# Designing a minibinder against the sulfurtransferase TusA

The target is TusA from Alphaproteobacteria: MQKQLFDFTGLKCPLPVLKARRALKSMAIGQLAEITADDPAAPIDFQHFCETSGHMLEQQSEQDGLFTFLIRKSNE

The starting binder is: NNERIYRIAMEAFRSMLREEGVEMSEIFRFMESSRELRNAWSAFIDALDRLLAGESDEPDAEEFERFLAAARNLVEVFLRVRRRQ

Co-folded model of the target and the binder:
């Protein structure tokens, strides 16, 4: 399965979600984005983004303040 | 993404937050329990995204006014939600 990797560490919310919105727009339905971020607000920001956009948040993890989100392009 | 326009827009938003003594982290904390706040946040993000989609190095005046209105509404919704808690 082909993943596209996005490193948004160092960026403050809402910028990571804004970049993810644009990246997912150009992806094909069913493709997976792996996004890393380190703003403490990223989990809430990305959870809300996936809920409102309809993209699936398939996995979320954290290690030492580094968050990883696996988001599947699910519509559009 | 237009970094200069983003900084201008976010400075305006942060100024609104400072005027009300609000931290952005507070907004995120209340989003889980308030659909109204989540909707206002979405509208704010949509307005910001449209503003950043412009073709010029200068912010489009109409999109900037729509952004400001969405940002003010977000702050007003948050303050109302916090008062209910």
């Amino acid at each position: 399965m082909q993943k596209q990797l996005f490193d948004f560490t160092g960026l403050k919310c809402p910028l990571p979600v804004l970049k993810a919105r644009r990246a997912l727009k150009s992806m094909a339905i069913g493709q997976l984005a792996e996004i890393t971020a380190d703003d403490p607000a990223a989990p809430i920001d990305f959870q809300h983004f996936c809920e409102t956009s309809g993209h699936m948040l398939e996995q979320q993890s954290e290690q030492d303040g580094l968050f990883t989100f696996l988001i599947r392009k699910s519509n559009e | 993404n237009n970094e200069r326009i983003y900084r201008i827009a976010m400075e305006a938003f942060r100024s609104m937050l400072r005027e009300e003594g609000v931290e952005m982290s507070e907004i995120f904390r209340f989003m889980e329990s308030s659909r109204e706040l989540r909707n206002a946040w979405s509208a704010f993000i949509d307005a910001l995204d449209r503003l950043l989609a412009g073709e010029s190095d200068e912010p489009d005046a109409e999109e900037f006014e729509r952004f400001l209105a969405a940002a003010r509404n977000l702050v007003e919704v948050f303050l109302r939600v916090r008062r209910r808690q």

None of these binders has been made or tested, so all structures and outcomes are computed predictions.

## Design 1: L52→N

Binder L52, in helix 3, grazes target L18 and R22. How does asparagine fare here?

Result: It is far inferior by the score, so the starting binder remains the baseline. N52 grazes the same pair, and the contacts leave the drop unexplained.

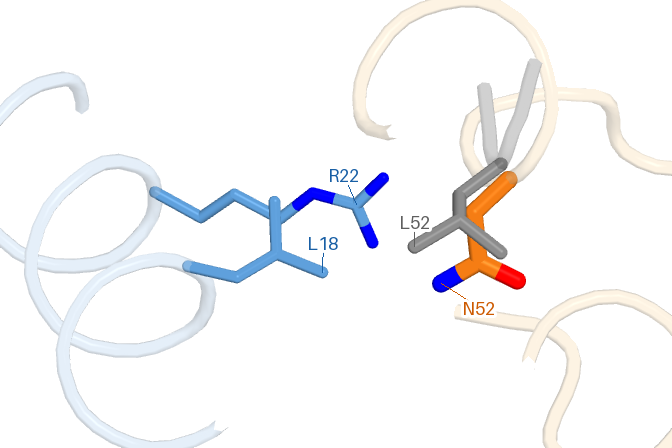
L52→N beside target L18 and R22, with the old side chain gray, the new one orange and target residues blue. Only one of the repeated predictions is pictured each time, with dashes for its possible hydrogen bonds; only those that persist from model to model count as bonds in the text.

## Design 2: R38→A

In helix 3, binder R38 rests against target H48 and shares a backbone hydrogen bond with it. What happens with alanine?

Result: The score is essentially unchanged, and R38 stays. A38 loses the packing but keeps the hydrogen bond, suggesting that the long side chain contributes little.

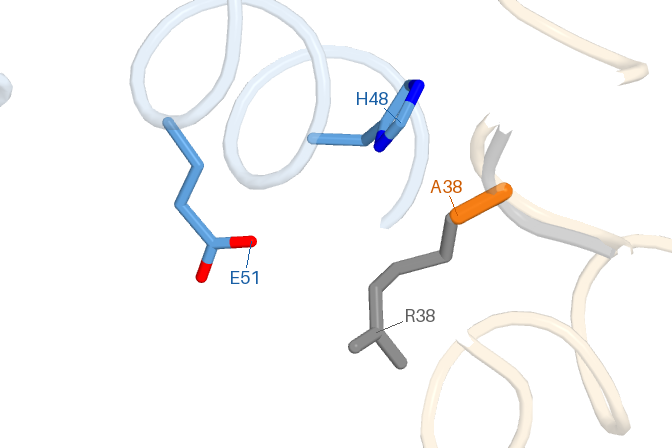
R38→A near target H48 and E51.

## Design 3: R38→V, D49→S, A53→L

Binder R38 contacts target H48, and A53 brushes target R22. Binder D49 lies against target L18 and R21, forms salt bridges with R21 and R22, and has a backbone hydrogen bond to R22. What do these helix 3 changes do?

Result: The design is far inferior by the score and is discarded. V38 keeps only its packing, S49 touches only target R21, L53 has no lasting contact, and binder I45 loses target R21. The missing salt bridges may matter, but no change is isolated.

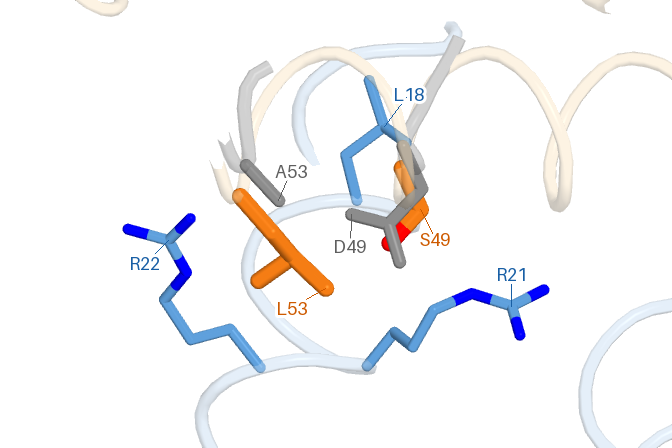
D49→S and A53→L with target L18, R21 and R22.

## Design 4: L48→E

Binder L48, in helix 3, sits against target L18. How does glutamate compare?

Result: By the score it is far inferior, and L48 stays. No reliable docked arrangement emerges, probably because a charge is costly to bury against leucine.

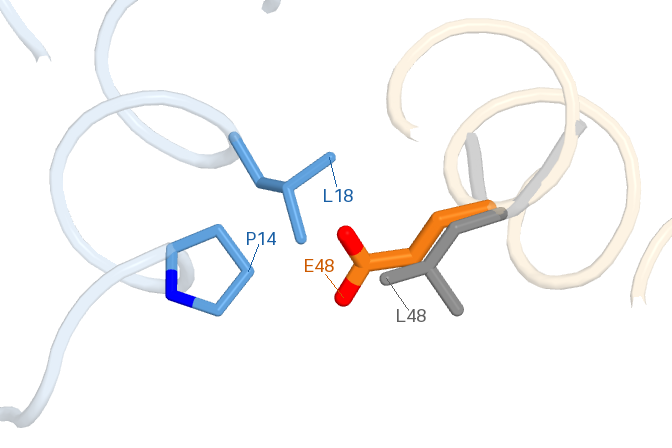
L48→E laid onto the baseline pose, near target P14 and L18.

## Design 5: R38→L, L48→V, A53→P

Binder R38 meets target H48, L48 meets target L18, and A53 skims target R22. What follows from replacing all three?

Result: The baseline holds, as this design is far inferior by the score. Each position keeps its partner, although L38 lacks the backbone hydrogen bond. Proline may also strain helix 3, but the causes cannot be separated.

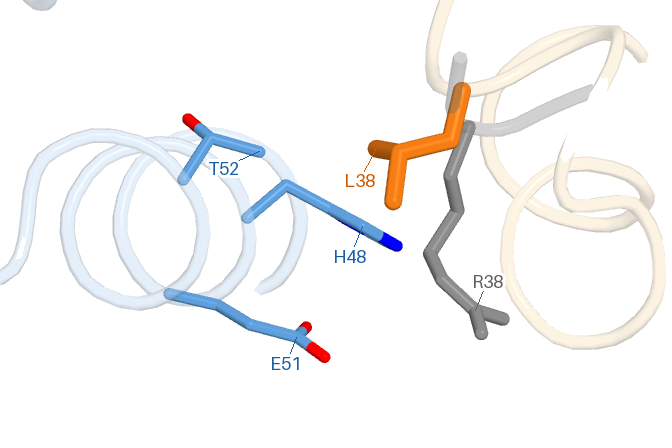
R38→L near target H48, E51 and T52.

## Design 6: S42→T

Binder S42, in helix 3, hydrogen-bonds to target H48. What does an added methyl group do?

Result: This design is superior by the score and becomes the baseline. T42 keeps the bond. No new contact explains the gain, though branching may help hold the hydroxyl in position.

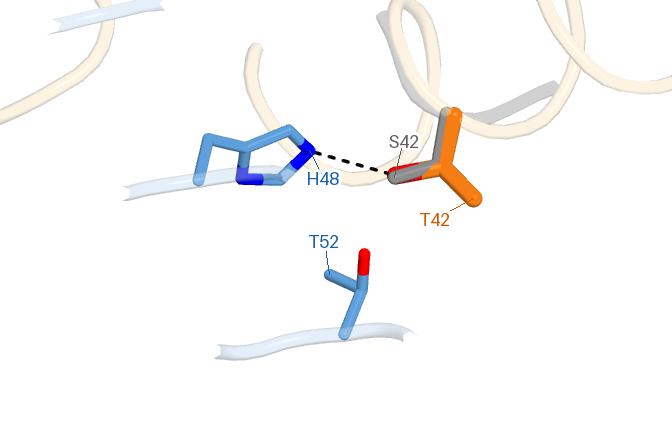
S42→T with target H48 and T52.

## Design 7: Y6→H

In helix 1, binder Y6 covers target L15 and L18. How does a different ring perform?

Result: Histidine is far inferior by the score, so Y6 remains. The binder's placement becomes uncertain, perhaps because a smaller, more polar ring covers two leucines poorly.

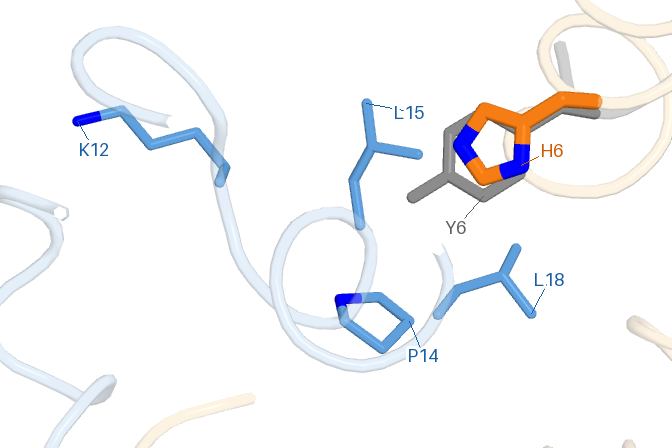
Y6→H near target K12, P14, L15 and L18.

## Design 8: M24→F, R38→K, L48→V

Binder M24, in helix 2, lightly touches target C13 and P14, while R38 contacts target H48 and L48 contacts target L18. How does this combination compare?

Result: Far inferior by the score, it is set aside. No dependable complex is predicted, leaving no contacts to reveal which change is responsible.

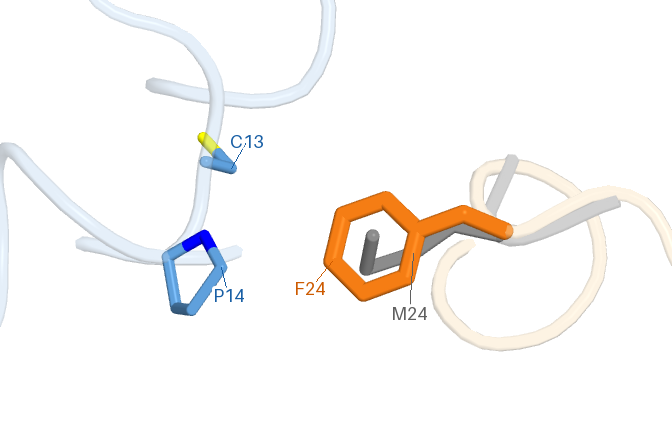
M24→F laid onto the baseline pose, beside target C13 and P14.

## Design 9: F28→L, I45→T, L48→Y

Binder F28, in helix 2, nestles among target C13, A41, I44 and D45. In helix 3, binder I45 touches target P14 and R21, and L48 touches target L18. What comes of reshaping these contacts?

Result: The design is far inferior by the score and is dropped. Its docking is unresolved, possibly because three nonpolar contacts are altered at once.

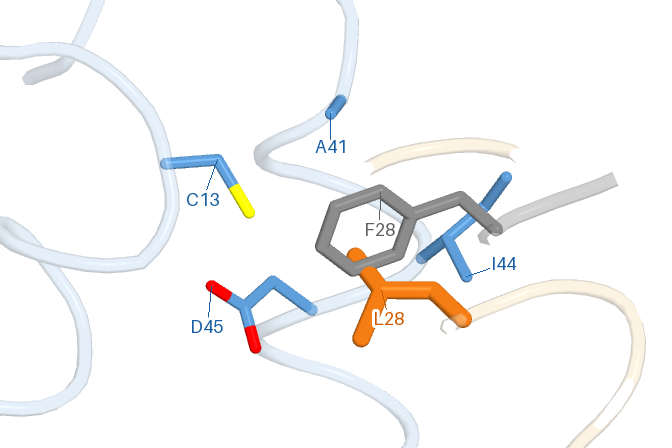
F28→L among target C13, A41, I44 and D45.

## Design 10: Y6→V, F28→R, I45→Q

Binder Y6 covers target L15 and L18, F28 occupies the patch around target I44, and I45 spans target P14 and R21. What is the effect of these replacements?

Result: The baseline stays, since the design is far inferior by the score. V6 retains only target L15, Q45 retains only target P14, and R28 trades its packing for a salt bridge with target D45. The binder shifts, gaining contacts around target C13, P14 and L15 while its M31 and R38 leave target H48. These gains apparently cannot offset the losses.

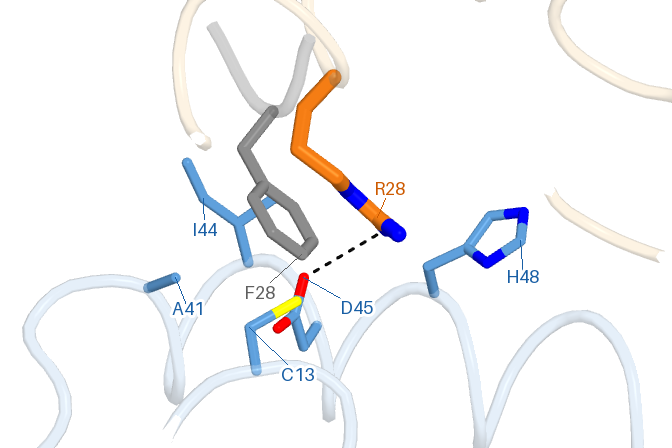
F28→R with target C13, A41, I44, D45 and H48.

## Design 11: F28→Y, I45→N, L52→I

Binder F28 lies in the patch around target I44, I45 meets target P14 and R21, and L52 now leans on target R22. How do the three changes fare?

Result: They are far inferior by the score, and none is kept. The prediction yields no trustworthy placement. Added polarity at binder positions 28 and 45 is a plausible but unproven cause.

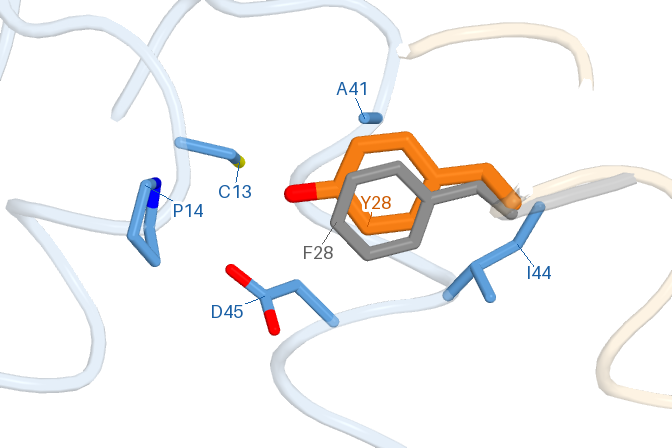
F28→Y laid onto the baseline pose, among target C13, P14, A41, I44 and D45.

## Design 12: I5→V

Binder I5, in helix 1, has no persistent target contact. Does shortening it matter?

Result: The design is about level with the baseline, which keeps I5. V5 also stays clear of the target, which likely explains the tie.

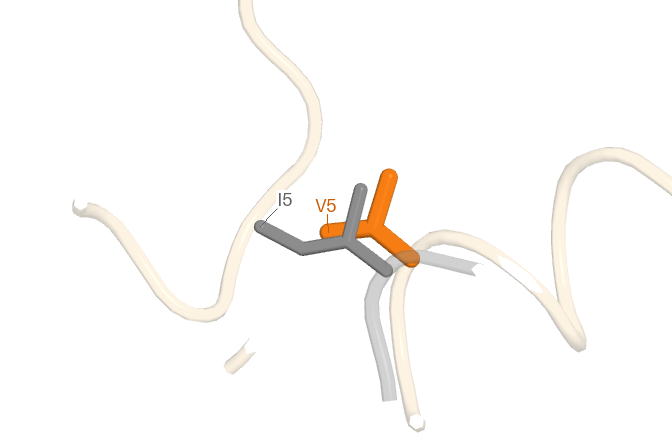
I5→V, with no target residue close enough to draw.

## Design 13: N1→F, W41→Y, F78→Y

Binder N1, in the terminal loop, and F78, in helix 4, make no lasting target contact. Binder W41, in helix 3, rests on target P14. What do these aromatic changes bring?

Result: The design is superior by the score, and all three changes enter the baseline. F1 reaches target L15 and R22. Y41 lies against target D45 and H48 and hydrogen-bonds to D45, while binder M31 gains target I44. Y78 remains off the interface. The added contacts probably help, though no single change can be credited.

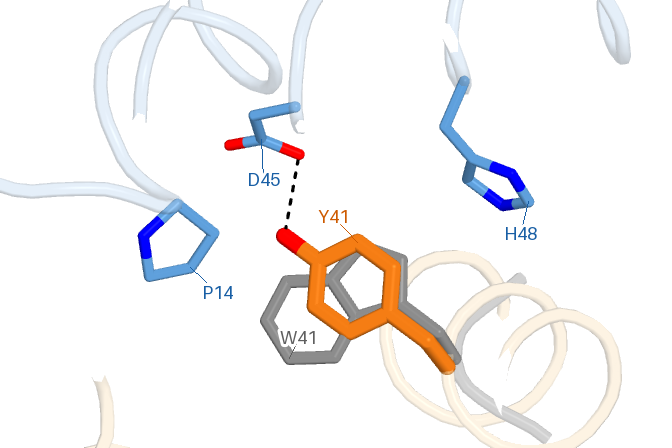
W41→Y with target P14, D45 and H48.

## Design 14: Y6→E

Binder Y6 still covers target L15 and L18. How does an acidic side chain do here?

Result: By the score, glutamate is far inferior, and Y6 stays. E6 keeps target L15 and forms a salt bridge with target K19, but loses L18. Binder F1 and M31 each lose a contact, while M10, Y41 and F44 each gain one. As with histidine and valine, poorer coverage of the leucines may be the cost.

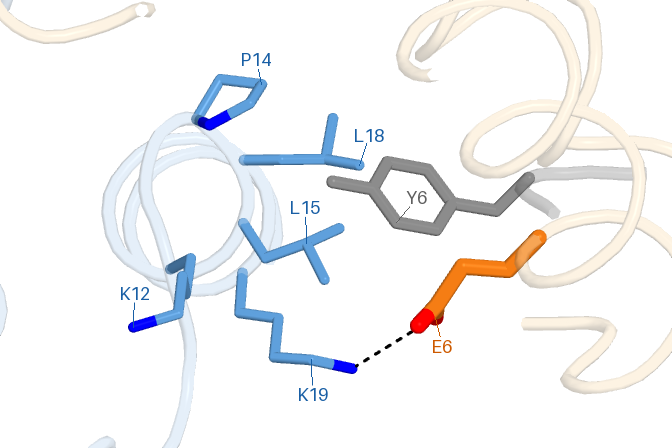
Y6→E with target K12, P14, L15, L18 and K19.

## Design 15: F28→N

Binder F28 touches target C13, A41, I44 and D45. What happens with a small amide?

Result: It is inferior by the score and is not adopted. N28 touches target A41 and hydrogen-bonds to target D45, while binder Y41 stops lying against that aspartate. Binder F1, M24 and E32 pick up contacts, but these seemingly fall short of replacing the ring.

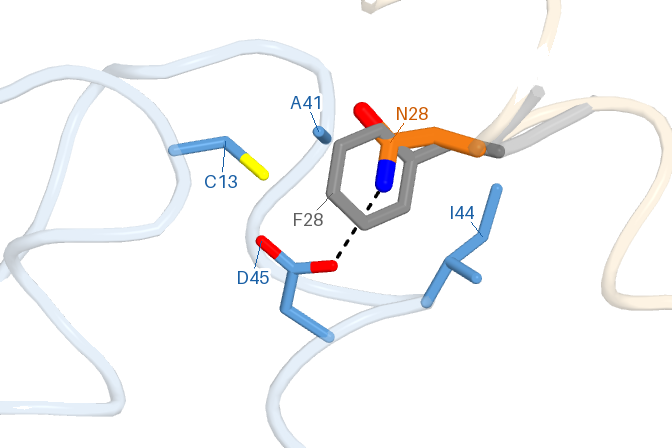
F28→N among target C13, A41, I44 and D45.

## Design 16: F28→L, E32→R, Y41→F

Binder F28 fills the patch around target I44, E32 in helix 2 has no stable partner, and Y41 engages target D45 and H48. How does this set compare?

Result: It proves far inferior by the score, leaving the baseline intact. L28 keeps only target C13 and I44. F41 touches target C13 and H48 but has no hydroxyl to bond with D45. R32 hydrogen-bonds to target Q47, binder M24 gains target C13, and M31 loses target I44. Both side chains leaving target D45 may contribute.

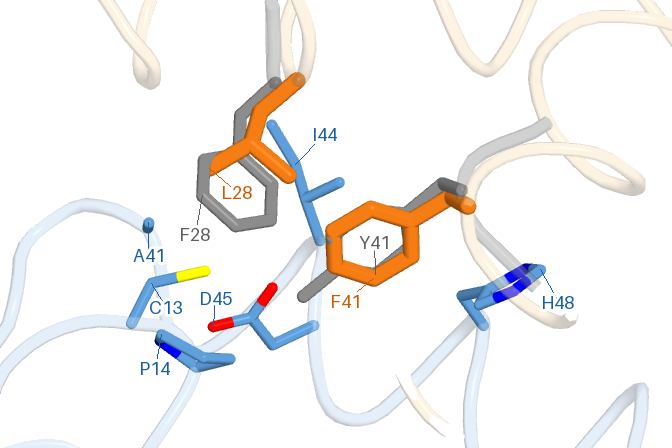
F28→L and Y41→F with target C13, P14, A41, I44, D45 and H48.

## Design 17: M31→I, R38→K, Y41→F

Binder M31, in helix 2, rests on target I44 and H48. Binder R38 also touches that histidine, and Y41 hydrogen-bonds to target D45. What do these changes yield?

Result: The design is far inferior by the score and is not kept. K38 adds a salt bridge with target E51 and a backbone hydrogen bond to H48, and binder L52 gains target L18. However, I31 only grazes target I44, binder F28 loses it, and F41 again lacks the bond to target D45. These losses probably outweigh the gains.

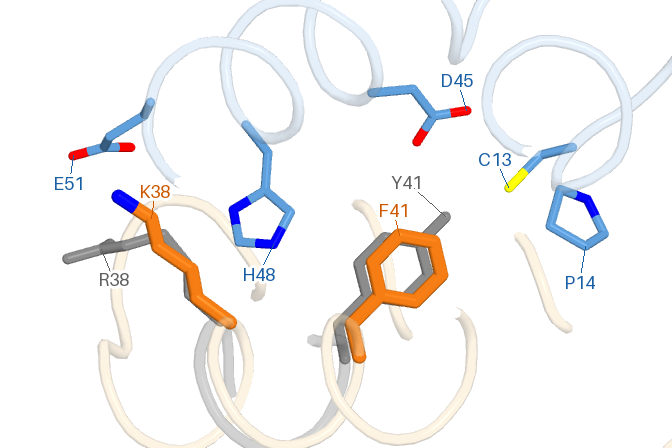
Y41→F and R38→K with target C13, P14, D45, H48 and E51.

## Design 18: L52→T, A71→S, R80→E

Binder L52 skims target L18 and R22, while A71 and R80, in helix 4, have no regular target contact. What is the combined effect?

Result: The score is about the same, so the baseline stands. T52 makes a backbone hydrogen bond with target R22, binder F1 gains target L18, and S71 and E80 remain uninvolved. Position 52 evidently can be polar here, despite the asparagine result.

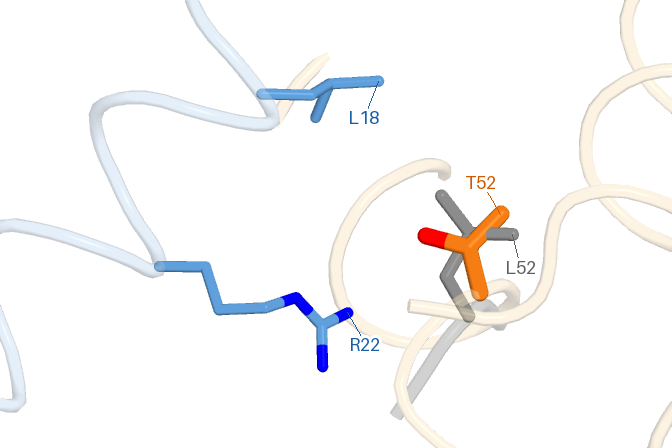
L52→T beside target L18 and R22.

## Design 19: E32→K

Binder E32 has no consistent target partner. What does reversing its charge do?

Result: The design roughly ties with the baseline, and E32 stays. K32 only brushes target Q47, presumably too lightly to matter.

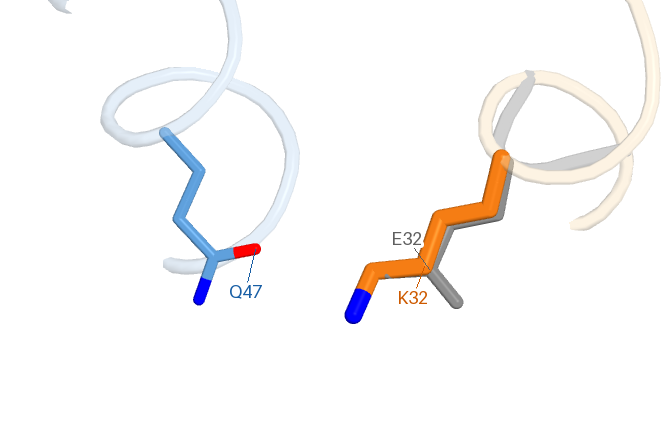
E32→K near target Q47.

## The final binder

The best overall is design 13, which carries N1→F, W41→Y, S42→T and F78→Y. It is far superior to the starting binder by the score, and its interface is predicted with confidence.

Its sequence is: FNERIYRIAMEAFRSMLREEGVEMSEIFRFMESSRELRNAYTAFIDALDRLLAGESDEPDAEEFERFLAAARNLVEVYLRVRRRQ

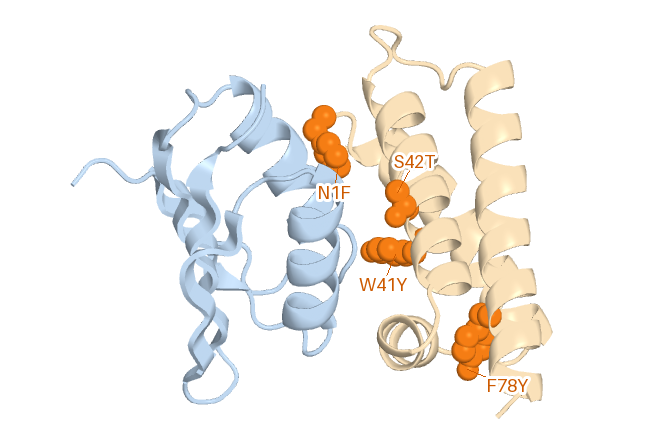
The final complex, with the target pale blue, the binder pale orange and side chains that differ from the start as orange spheres.

## What TusA wants from a binder

The predictions favor broad, largely nonpolar coverage of target P14, L15 and L18, supplied by binder F1, Y6, M10, I45 and L48. They also favor an aromatic F28 in the patch formed by target C13, A41, I44 and D45, with binder M31 alongside. Single changes support Y6, F28 and L48 most directly.

Around these patches, the favored design places hydroxyls at binder Y41 and T42 to hydrogen-bond with target D45 and H48. Acidic binder D46 pairs with target R21, and D49 with target R21, R22 and K25, although neither aspartate is changed alone.

Binder positions 5, 32 and 38 each tolerate a single change without benefit. The predictions argue against asparagine at binder position 52, smaller or more polar side chains at 6 and 28, a charge at 48, and trading established packing for a new salt bridge.